The starting design is an antibody Fv modelled against a largely helical, acidic face of a bacterial acyl carrier protein. All structures and binding changes described here are computed predictions, not measurements.

Target sequence: MVFDKVKQIIAEELSIEAEDIKLESKLQEDLGADSLDAVEIIMAIEEEFDIEIDDNEVVKIKTVKNIVDYIEQTK

Starting design: VH: QVQLQESGPGLVKPSQTLSLTCSFSGFSLSESVVGLGWIRQPSGKGLEWLAHIDRDDDKSYNPSLKSRLTISKDTSKNQVSLKITSVTAADTAVYFCARIRSRVSAFSSWGQGTLVTVSS VL: DIQMTQSTSSLSASVGDRVTITCRASQSVGRYLNWYQQKPGKAVKLLIYWYFLLRSGVPSRFSGSGSGTDYTLTISSLQQEDFATYFCQQGYSYPFTFGQGTKLEIK

Here is the predicted structure of the unmutated complex.
């Protein structure tokens, strides 16, 4: 459920197919996000889940799993 | 590779309409969270945001200039256009086209700019 | 409108210097503060977005920080190619507004 929502957000932000996105996918190396794309994804996640990710946590996010774990850990 | 190139008339007479075109490549306005906009810089002065347009044809205009501005896009030609009506000498500036990232609200890629002079 | 003030319009420095450029917002803009570099005859470059994050390809000698309504751009060891005009910009609310610019000149 969380992963499904996160996957759809990433697919839209990067204009890629949701089926290409795995939990272990690295946003930049595997999915082609540049650093600005990664921040755009994080801001979309904050909006969808009504959360605020601390700036020092934002810099640690490298994989789709990092995003999912952060959401599940917070709620 | 993202590329943006402005095209404009160079010289425009007062009271006429200024028309600008931005031709772009390396991205599509049909992609999400991306827009294209216009920023100008009068000689020796700062930068002034004018307008931008996104994938869904949502338009944002600087309120101080809104009555004189029209932004439009032609996705089949990869072009965005800006018109400024009733120009005066105050509209003399370098005009930049820039790609905006809508969530961050940053202008991620800029053209080289085109000078437009309003003079009799 | 949110006004962005760069109190220093021109700054002289030497290669190797640590340089700090400041920008103050008339109200809180949070994360929505960006920094740009402008050189004559060149396209404007986005250096820093979200007030502290470096755009890919920007040298690590550049950094950004902010507290309250005050934001800074720092160049830790100035290089010859860094002589340019630097602008801050808020993207918090329309109209998006820029600081007046700080021109960094060779001493």
């Amino acid at each position: 459920m969380v992963f499904d929502k996160v996957k759809q957000i990433i697919a839209e932000e990067l204009s890629i197919e949701a089926e290409d996105i795995k939990l272990e996918s690295k946003l930049q190396e595997d999915l082609g996000a540049d650093s600005l794309d990664a921040v755009e994804i994080i801001m979309a996640i904050e909006e969808e889940f009504d959360i605020e990710i601390d700036d020092n946590e934002v810099v640690k996010i490298k994989t789709v799993k990092n995003i999912v774990d952060y959401i599940e850990q917070t709620k | 590779q993202v590329q943006l190139q402005e095209s404009g008339p160079g010289l425009v007479k007062p009271s006429q309409t200024l028309s600008l075109t931005c031709s772009f490549s390396g991205f599509s306005l049909s992609e999400s969270v991306v827009g294209l906009g216009w920023i100008r810089q009068p000689s020796g002065k700062g930068l002034e945001w004018l307008a931008h347009i996104d994938r869904d044809d949502d338009k944002s205009y600087n309120p101080s200039l809104k009555s004189r501005l029209t932004i439009s896009k032609d996705t089949s030609k990869n072009q965005v256009s800006l018109k400024i009506t009733s120009v005066t000498a105050a509209d003399t500036a370098v005009y930049f086209c820039a790609r905006i990232r809508s969530r961050v609200s940053a202008f991620s890629s800029w053209g080289q700019g085109t000078l437009v002079t309003v003079s009799s | 409108d949110i006004q962005m003030t760069q109190s220093t319009s021109s700054l002289s420095a030497s290669v190797g210097d640590r340089v700090t450029i400041t920008c103050r917002a008339s109200q809180s803009v949070g994360r929505y503060l960006n920094w740009y570099q402008q050189k004559p005859g060149k396209a404007v470059k986005l250096l820093i977005y979200w007030y502290f994050l470096l755009r890919s390809g920007v040298p690590s000698r550049f950094s950004g920080s902010g507290s309250g309504t005050d934001y800074t751009l720092t160049i830790s060891s100035l290089q010859q190619e860094d002589f340019a005009t630097y602008f801050c910009q808020q993207g918090y609310s329309y109209p998006f507004t820029f600081g007046q610019g700080t021109k960094l000149e060779i001493k």

Binder residues carry the prefix H: (heavy chain) or L: (light chain), and unprefixed residues belong to the target. Numbering is sequential along each chain and follows no antibody scheme.

The heavy chain meets the target's carboxylates with arginines: H:Arg55 pairs with Glu12, H:Arg101 with Asp37, and H:Arg103 with Glu13 and Glu47. On the light chain, L:Arg31 pairs with Glu46 and Asp55, while aromatic side chains cover a nonpolar patch formed by Leu36, Val39, Met43, Val58 and Val59. Each variant is compared with the parent sequence, meaning the best design at that point.

The first variant, L:F52N, replaces a CDR-L2 phenylalanine that rests against Asp55 and Val59. Its predicted interface is far worse than that of the parent sequence, and the mutation is dropped. The variant cannot be placed reliably on the target, so its contacts are unknown. A small polar amide is probably a poor substitute for a ring covering Val59.

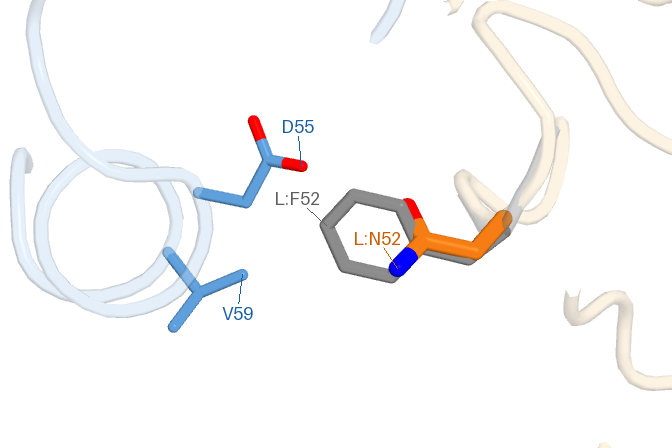
L:F52N overlaid on the parent pose near Asp55 and Val59, with the old side chain in gray, the new one in orange and target residues in blue. In every panel, a dashed line is a polar contact in that particular model; only those that persist from model to model count as bonds in the text.

H:S102F and H:V104Y together alter CDR-H3, where H:Ser102 grazes Glu40 and H:Val104 lies against Leu36 and Glu40, with a backbone hydrogen bond to the latter. This variant is predicted to bind far less avidly than the parent sequence and is set aside. No dependable binding geometry emerges. Two added aromatic rings may crowd the loop against the target, although their effects cannot be separated.

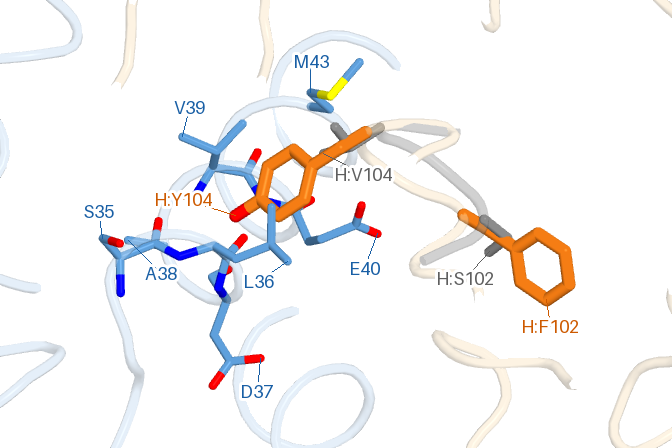
H:S102F and H:V104Y overlaid on the parent pose, with target residues Ser35 through Glu40 and Met43.

The next pair is H:V33S and H:V104L. H:Val33 in CDR-H1 makes only marginal contact with Glu13, and H:Val104 sits on Leu36 and Glu40. The pair yields a tighter predicted binder and becomes the parent sequence. H:Ser33 now hydrogen-bonds to Glu13, while H:Leu104 packs against Val39, Glu40 and Met43 and keeps its backbone bond to Glu40; H:Arg103 loses its own. Both a hydroxyl beside a carboxylate and a longer aliphatic reach toward Met43 are plausible benefits, but neither mutation can be credited alone.

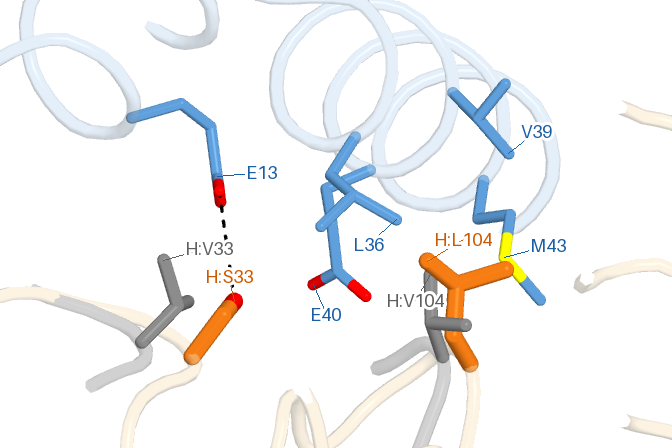
H:V33S and H:V104L with Glu13, Leu36, Val39, Glu40 and Met43 of the target.

H:L36V shortens a CDR-H1 residue that has no persistent contact with the target. The mutation leaves predicted affinity about unchanged and is not adopted. The valine also makes no stable contact, which suggests that either aliphatic residue serves at this position.

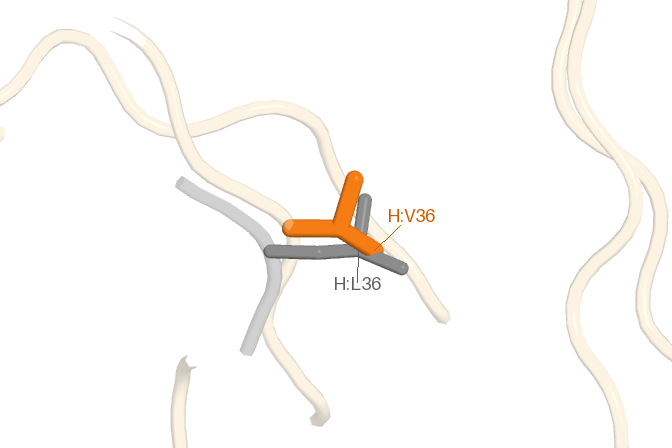
H:L36V, with no target residue near enough to be shown.

H:E31M replaces a CDR-H1 glutamate that only brushes Ser15. Relative to the parent sequence, the computed outcome is a wash, and the glutamate stays. Methionine makes glancing contact with Glu13 and Ser15. The position seems too peripheral for removal of a negative charge to matter, even against an acidic target.

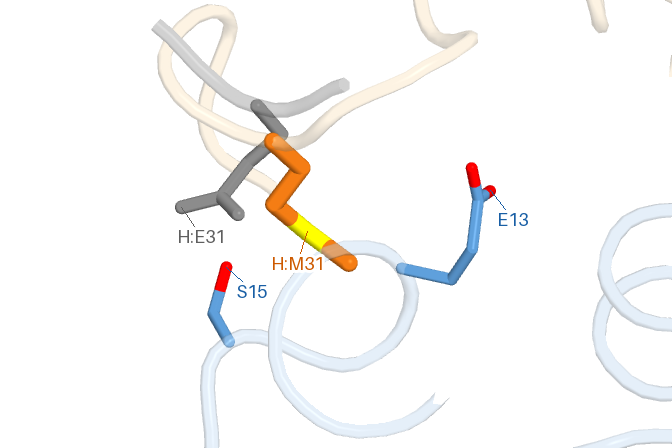
H:E31M beside target residues Glu13 and Ser15.

H:S32A removes the neighbouring hydroxyl, which hydrogen-bonds to Glu13. The modelled interface is better than that of the parent sequence, and the mutation is carried forward. H:Ala32 gives up the hydrogen bond and nestles against Glu12 and Glu13. A close fit by a methyl group may be worth more here than a polar bond that must compete with water.

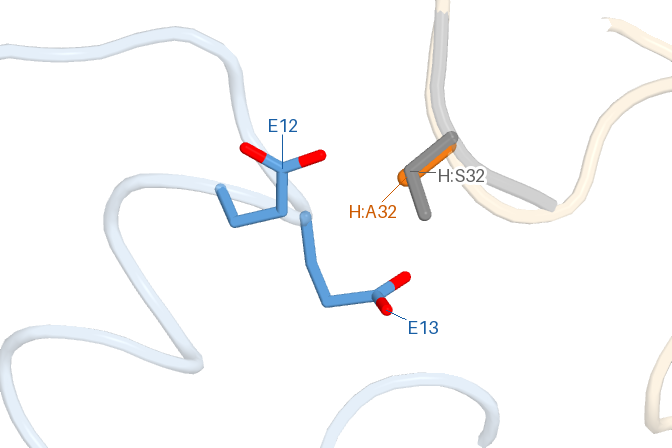
H:S32A beside target residues Glu12 and Glu13.

L:Y49W changes a framework tyrosine that lies against Ser35, Leu36 and Val39 and hydrogen-bonds to both the side chain and backbone of Ser35. The variant is expected to bind less avidly than the parent sequence and is discarded. Tryptophan covers the same residues but forms neither hydrogen bond. Heavy-chain contacts also shift, with H:Leu104 losing its hold on Glu40 as H:Ser33, H:Arg101 and H:Ser102 engage it. The tyrosine hydroxyl probably supplies an anchor that a larger ring cannot replace.

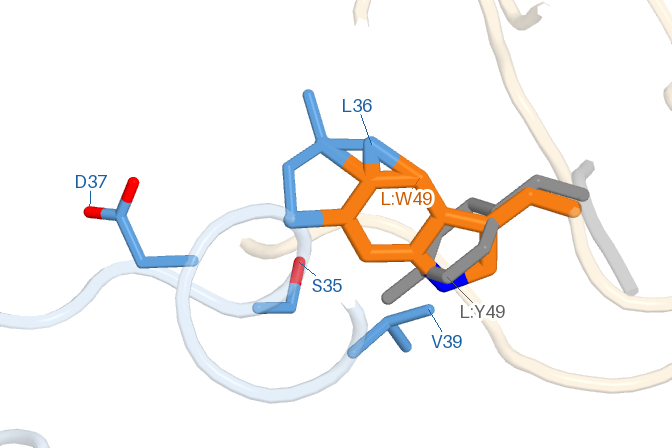
L:Y49W with Ser35, Leu36, Asp37 and Val39 of the target.

H:S102K puts a positive charge on the CDR-H3 position that skims Glu40. It yields a looser predicted binder, so the serine is retained. Lysine forms no salt bridge and remains at the margin of Glu40. Although H:Arg101 and L:Arg31 gain salt bridges, H:Ala32 and H:Ser33 lose their interactions with Glu13, and H:Leu104 loses its backbone bond to Glu40. The long side chain may unsettle the loops without finding a partner of its own.

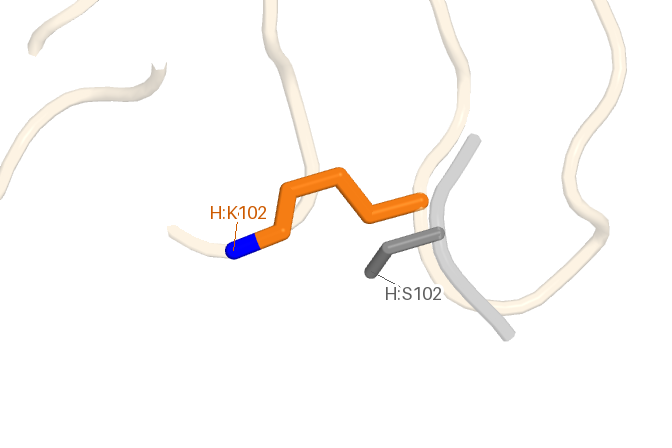
H:S102K, with no target residue within drawing range.

L:Y49G removes the whole side chain that bonds to Ser35 and covers Leu36 and Val39. The mutation compromises predicted affinity and is not kept. Glycine has no lasting contact with the target, and the adjacent L:Trp50 gains packing against Ile42 while losing it against Asp55. Together with the tryptophan result, this suggests that the site favors a ring bearing a well-placed hydroxyl.

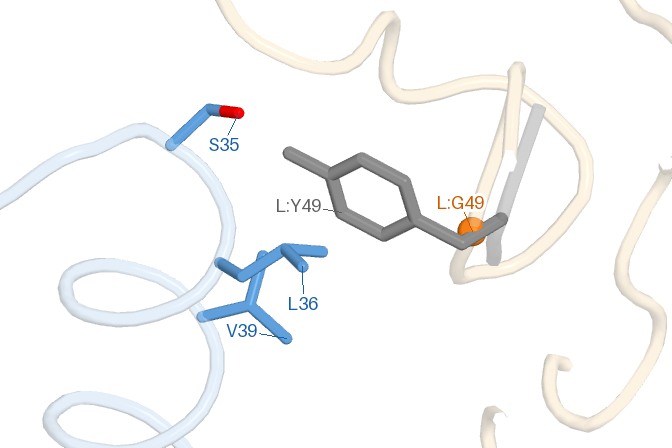
L:Y49G with Ser35, Leu36 and Val39 of the target.

H:S33K replaces the serine that hydrogen-bonds to Glu13. The predicted outcome against the parent sequence is a loss, and the serine stays. Lysine leans on Glu13 without forming a salt bridge. H:Ala32 loses its packing and H:Arg55 its pairing with Glu12, despite new salt bridges elsewhere. A short polar residue apparently lets this loop sit closer than a long charged one does.

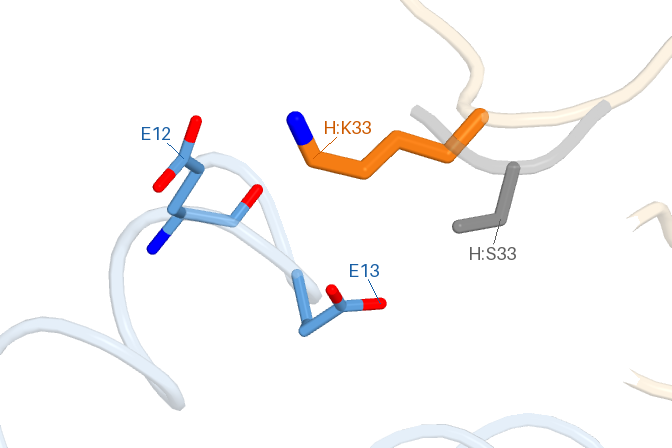
H:S33K near Glu12 and Glu13, with the parent binder overlaid on the variant's pose.

L:Y32V alters the CDR-L1 tyrosine that rests on Met43. The computed interface is far worse than that of the parent sequence, which is retained. Valine makes no consistent target contact, and more distant interactions lapse, including that of L:Leu46 with Leu36. Methionine packs well against aromatic rings, and valine is probably too short to reach it.

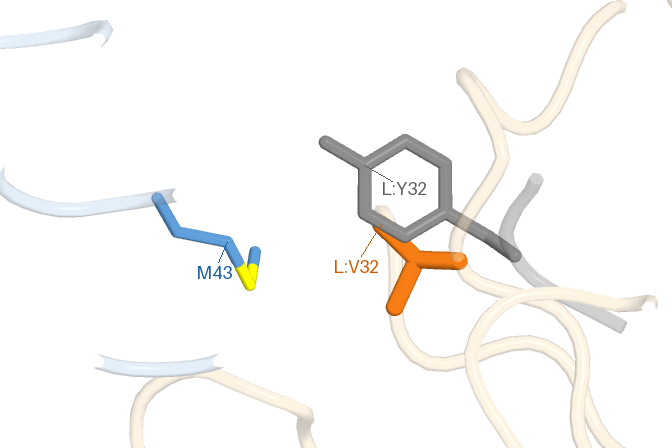
L:Y32V beside target residue Met43.

H:A32D introduces a carboxylate where alanine fits against Glu12 and Glu13. The variant is predicted to bind less avidly than the parent sequence and is dropped. Aspartate only grazes Ser15, and the hydrogen bonds from H:Ser33 to Glu13 and from H:Leu104 to Glu40 disappear. Repulsion by Glu12 and Glu13 is a likely cause.

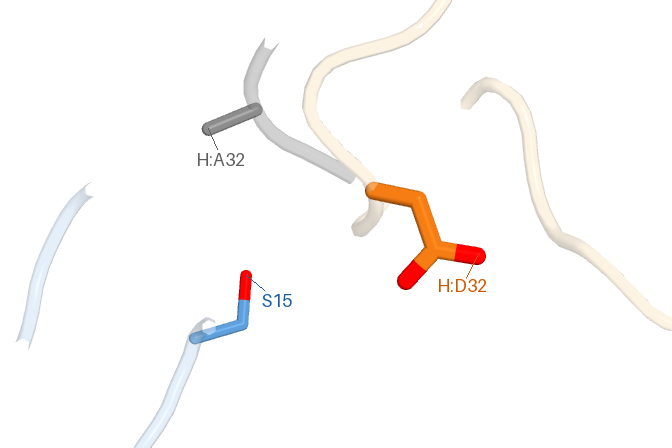
H:A32D near Ser15, with the parent binder overlaid on the variant's pose.

L:L53M and L:R55K are conservative changes in CDR-L2, where L:Leu53 lightly contacts Val39 and Val59 and L:Arg55 lies against Leu36. Together they yield a looser binder in the prediction, and neither is kept. Both new residues touch the same partners as before. L:Trp50 loses its packing against Asp55 while L:Arg31 gains a salt bridge there, so the contacts offer no clear explanation.

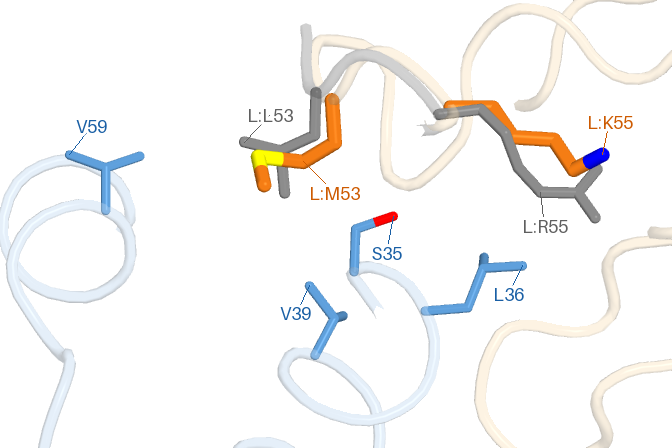
L:L53M and L:R55K with Ser35, Leu36, Val39 and Val59 of the target.

H:A32L enlarges the nonpolar side chain facing Glu12 and Glu13. The mutation severely compromises predicted affinity, and the alanine remains. Leucine packs against Glu12 alone, and the losses include the bond from H:Ser33 to Glu13 and the salt bridge from H:Arg55 to Glu12. Since alanine outperforms serine, aspartate and leucine, the position appears to favor a side chain that is both very small and nonpolar.

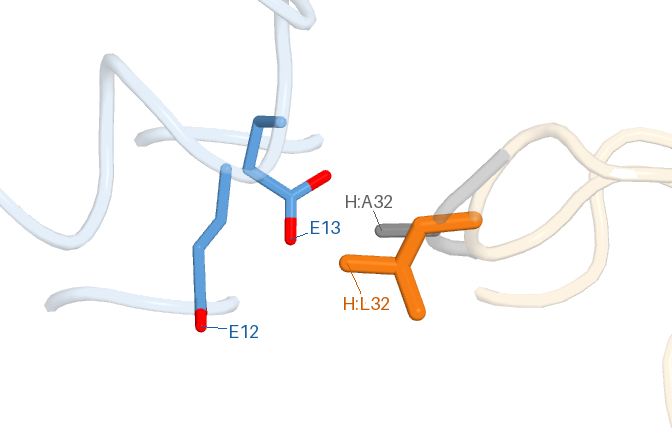
H:A32L beside target residues Glu12 and Glu13.

L:F96L changes a CDR-L3 phenylalanine with no stable target contact. Compared with the parent sequence, the predicted outcome is a gain, and the mutation is carried forward. Leucine does not engage the target either, although H:Ser33 gains packing against Glu40 and H:Leu104 loses it. These contacts do not explain the result. This part of CDR-L3 commonly abuts the heavy chain, so an indirect adjustment of the loops is possible.

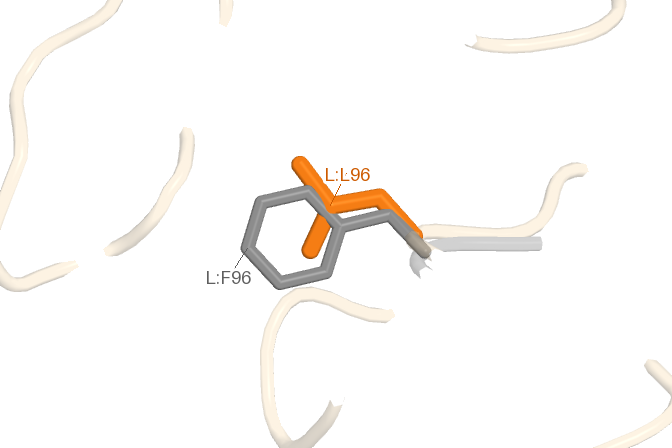
L:F96L, with no target residue close enough to appear.

H:S108D is next combined with L:Y49W. H:Ser108 in CDR-H3 brushes Leu36, and L:Tyr49 still bonds to Ser35 and covers Leu36 and Val39. The predicted interface is worse than that of the parent sequence, and the pair is discarded. Aspartate packs against Leu36, but tryptophan again lacks the Ser35 hydrogen bonds, and H:Leu104 again loses its backbone bond to Glu40. The resemblance to L:Y49W alone points to the tryptophan, leaving the effect of the aspartate unresolved.

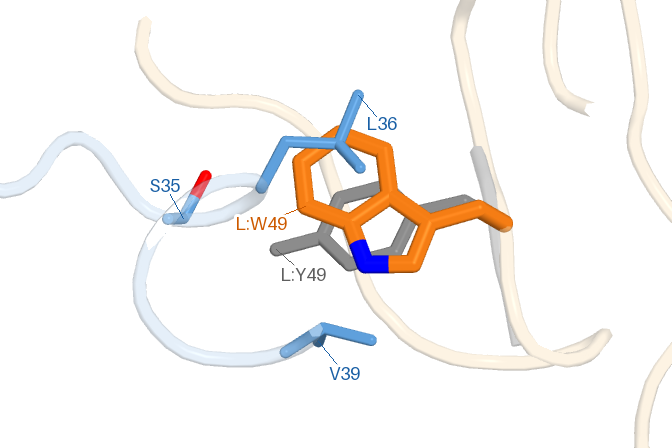
L:Y49W in the variant that also carries H:S108D, with Ser35, Leu36 and Val39.

Another variant pairs H:E31M, at the edge of Ser15, with L:Y49W, at the tyrosine anchored to Ser35. It is expected to bind far less avidly than the parent sequence and is not adopted. Methionine stays peripheral, while tryptophan packs without bonding to Ser35 and L:Arg55 loses its contact with Leu36. On earlier parents, H:E31M was neutral and L:Y49W less damaging than this pair; the contacts do not account for the larger drop.

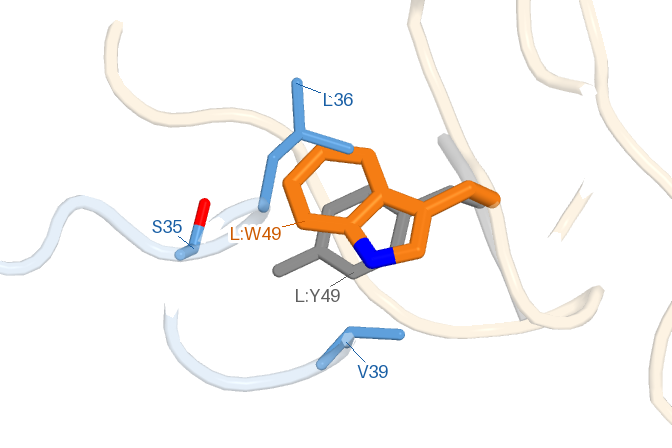
L:Y49W in the variant that also carries H:E31M, with Ser35, Leu36 and Val39.

The best design overall carries H:S32A, H:V33S, H:V104L and L:F96L. Its interface is modelled with confidence and is predicted to be far better than that of the starting design.

Final design: VH: QVQLQESGPGLVKPSQTLSLTCSFSGFSLSEASVGLGWIRQPSGKGLEWLAHIDRDDDKSYNPSLKSRLTISKDTSKNQVSLKITSVTAADTAVYFCARIRSRLSAFSSWGQGTLVTVSS VL: DIQMTQSTSSLSASVGDRVTITCRASQSVGRYLNWYQQKPGKAVKLLIYWYFLLRSGVPSRFSGSGSGTDYTLTISSLQQEDFATYFCQQGYSYPLTFGQGTKLEIK

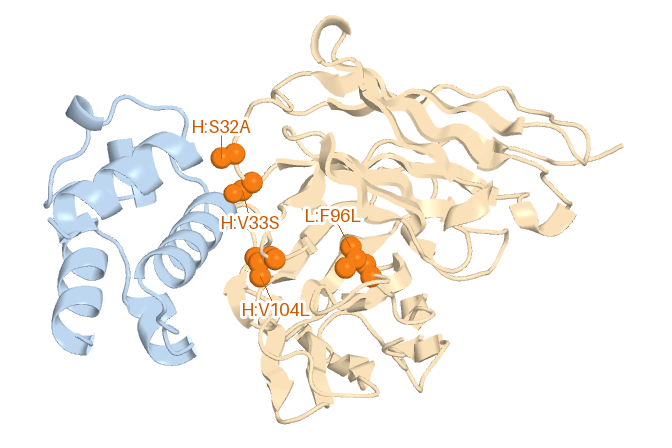
The final complex, with the target in pale blue, the binder in pale orange and the side chains that differ from the start as orange spheres.

Against this target, the predictions favor a binder that covers the nonpolar patch and meets the surrounding carboxylates with well-placed polar groups. Single mutations support aromatic residues at L:Tyr32 over Met43 and L:Phe52 over Asp55 and Val59, and a hydroxyl-bearing ring at L:Tyr49 for Ser35. L:Trp50 and the aliphatic H:Leu104 complete the cover on Val39 and Met43. Beside Glu12 and Glu13, small residues are preferred: nonpolar H:Ala32 and hydrogen-bonding H:Ser33, although the benefit of the latter is not separated from that of H:Leu104. H:Arg55, H:Arg101, H:Arg103 and L:Arg31 supply the modelled salt bridges but are untested by mutation, and away from the contact surface L:Leu96 is favored over phenylalanine.

The predictions disfavor shrinking the contacting light-chain aromatics that were tested, replacing L:Tyr49 with tryptophan, adding bulk or negative charge at H:Ala32, and placing rings at heavy-chain positions 102 and 104 together. They also disfavor lysine in place of H:Ser33 or H:Ser102, which suggests that even on this acidic surface, added positive charge is no substitute for a close fit.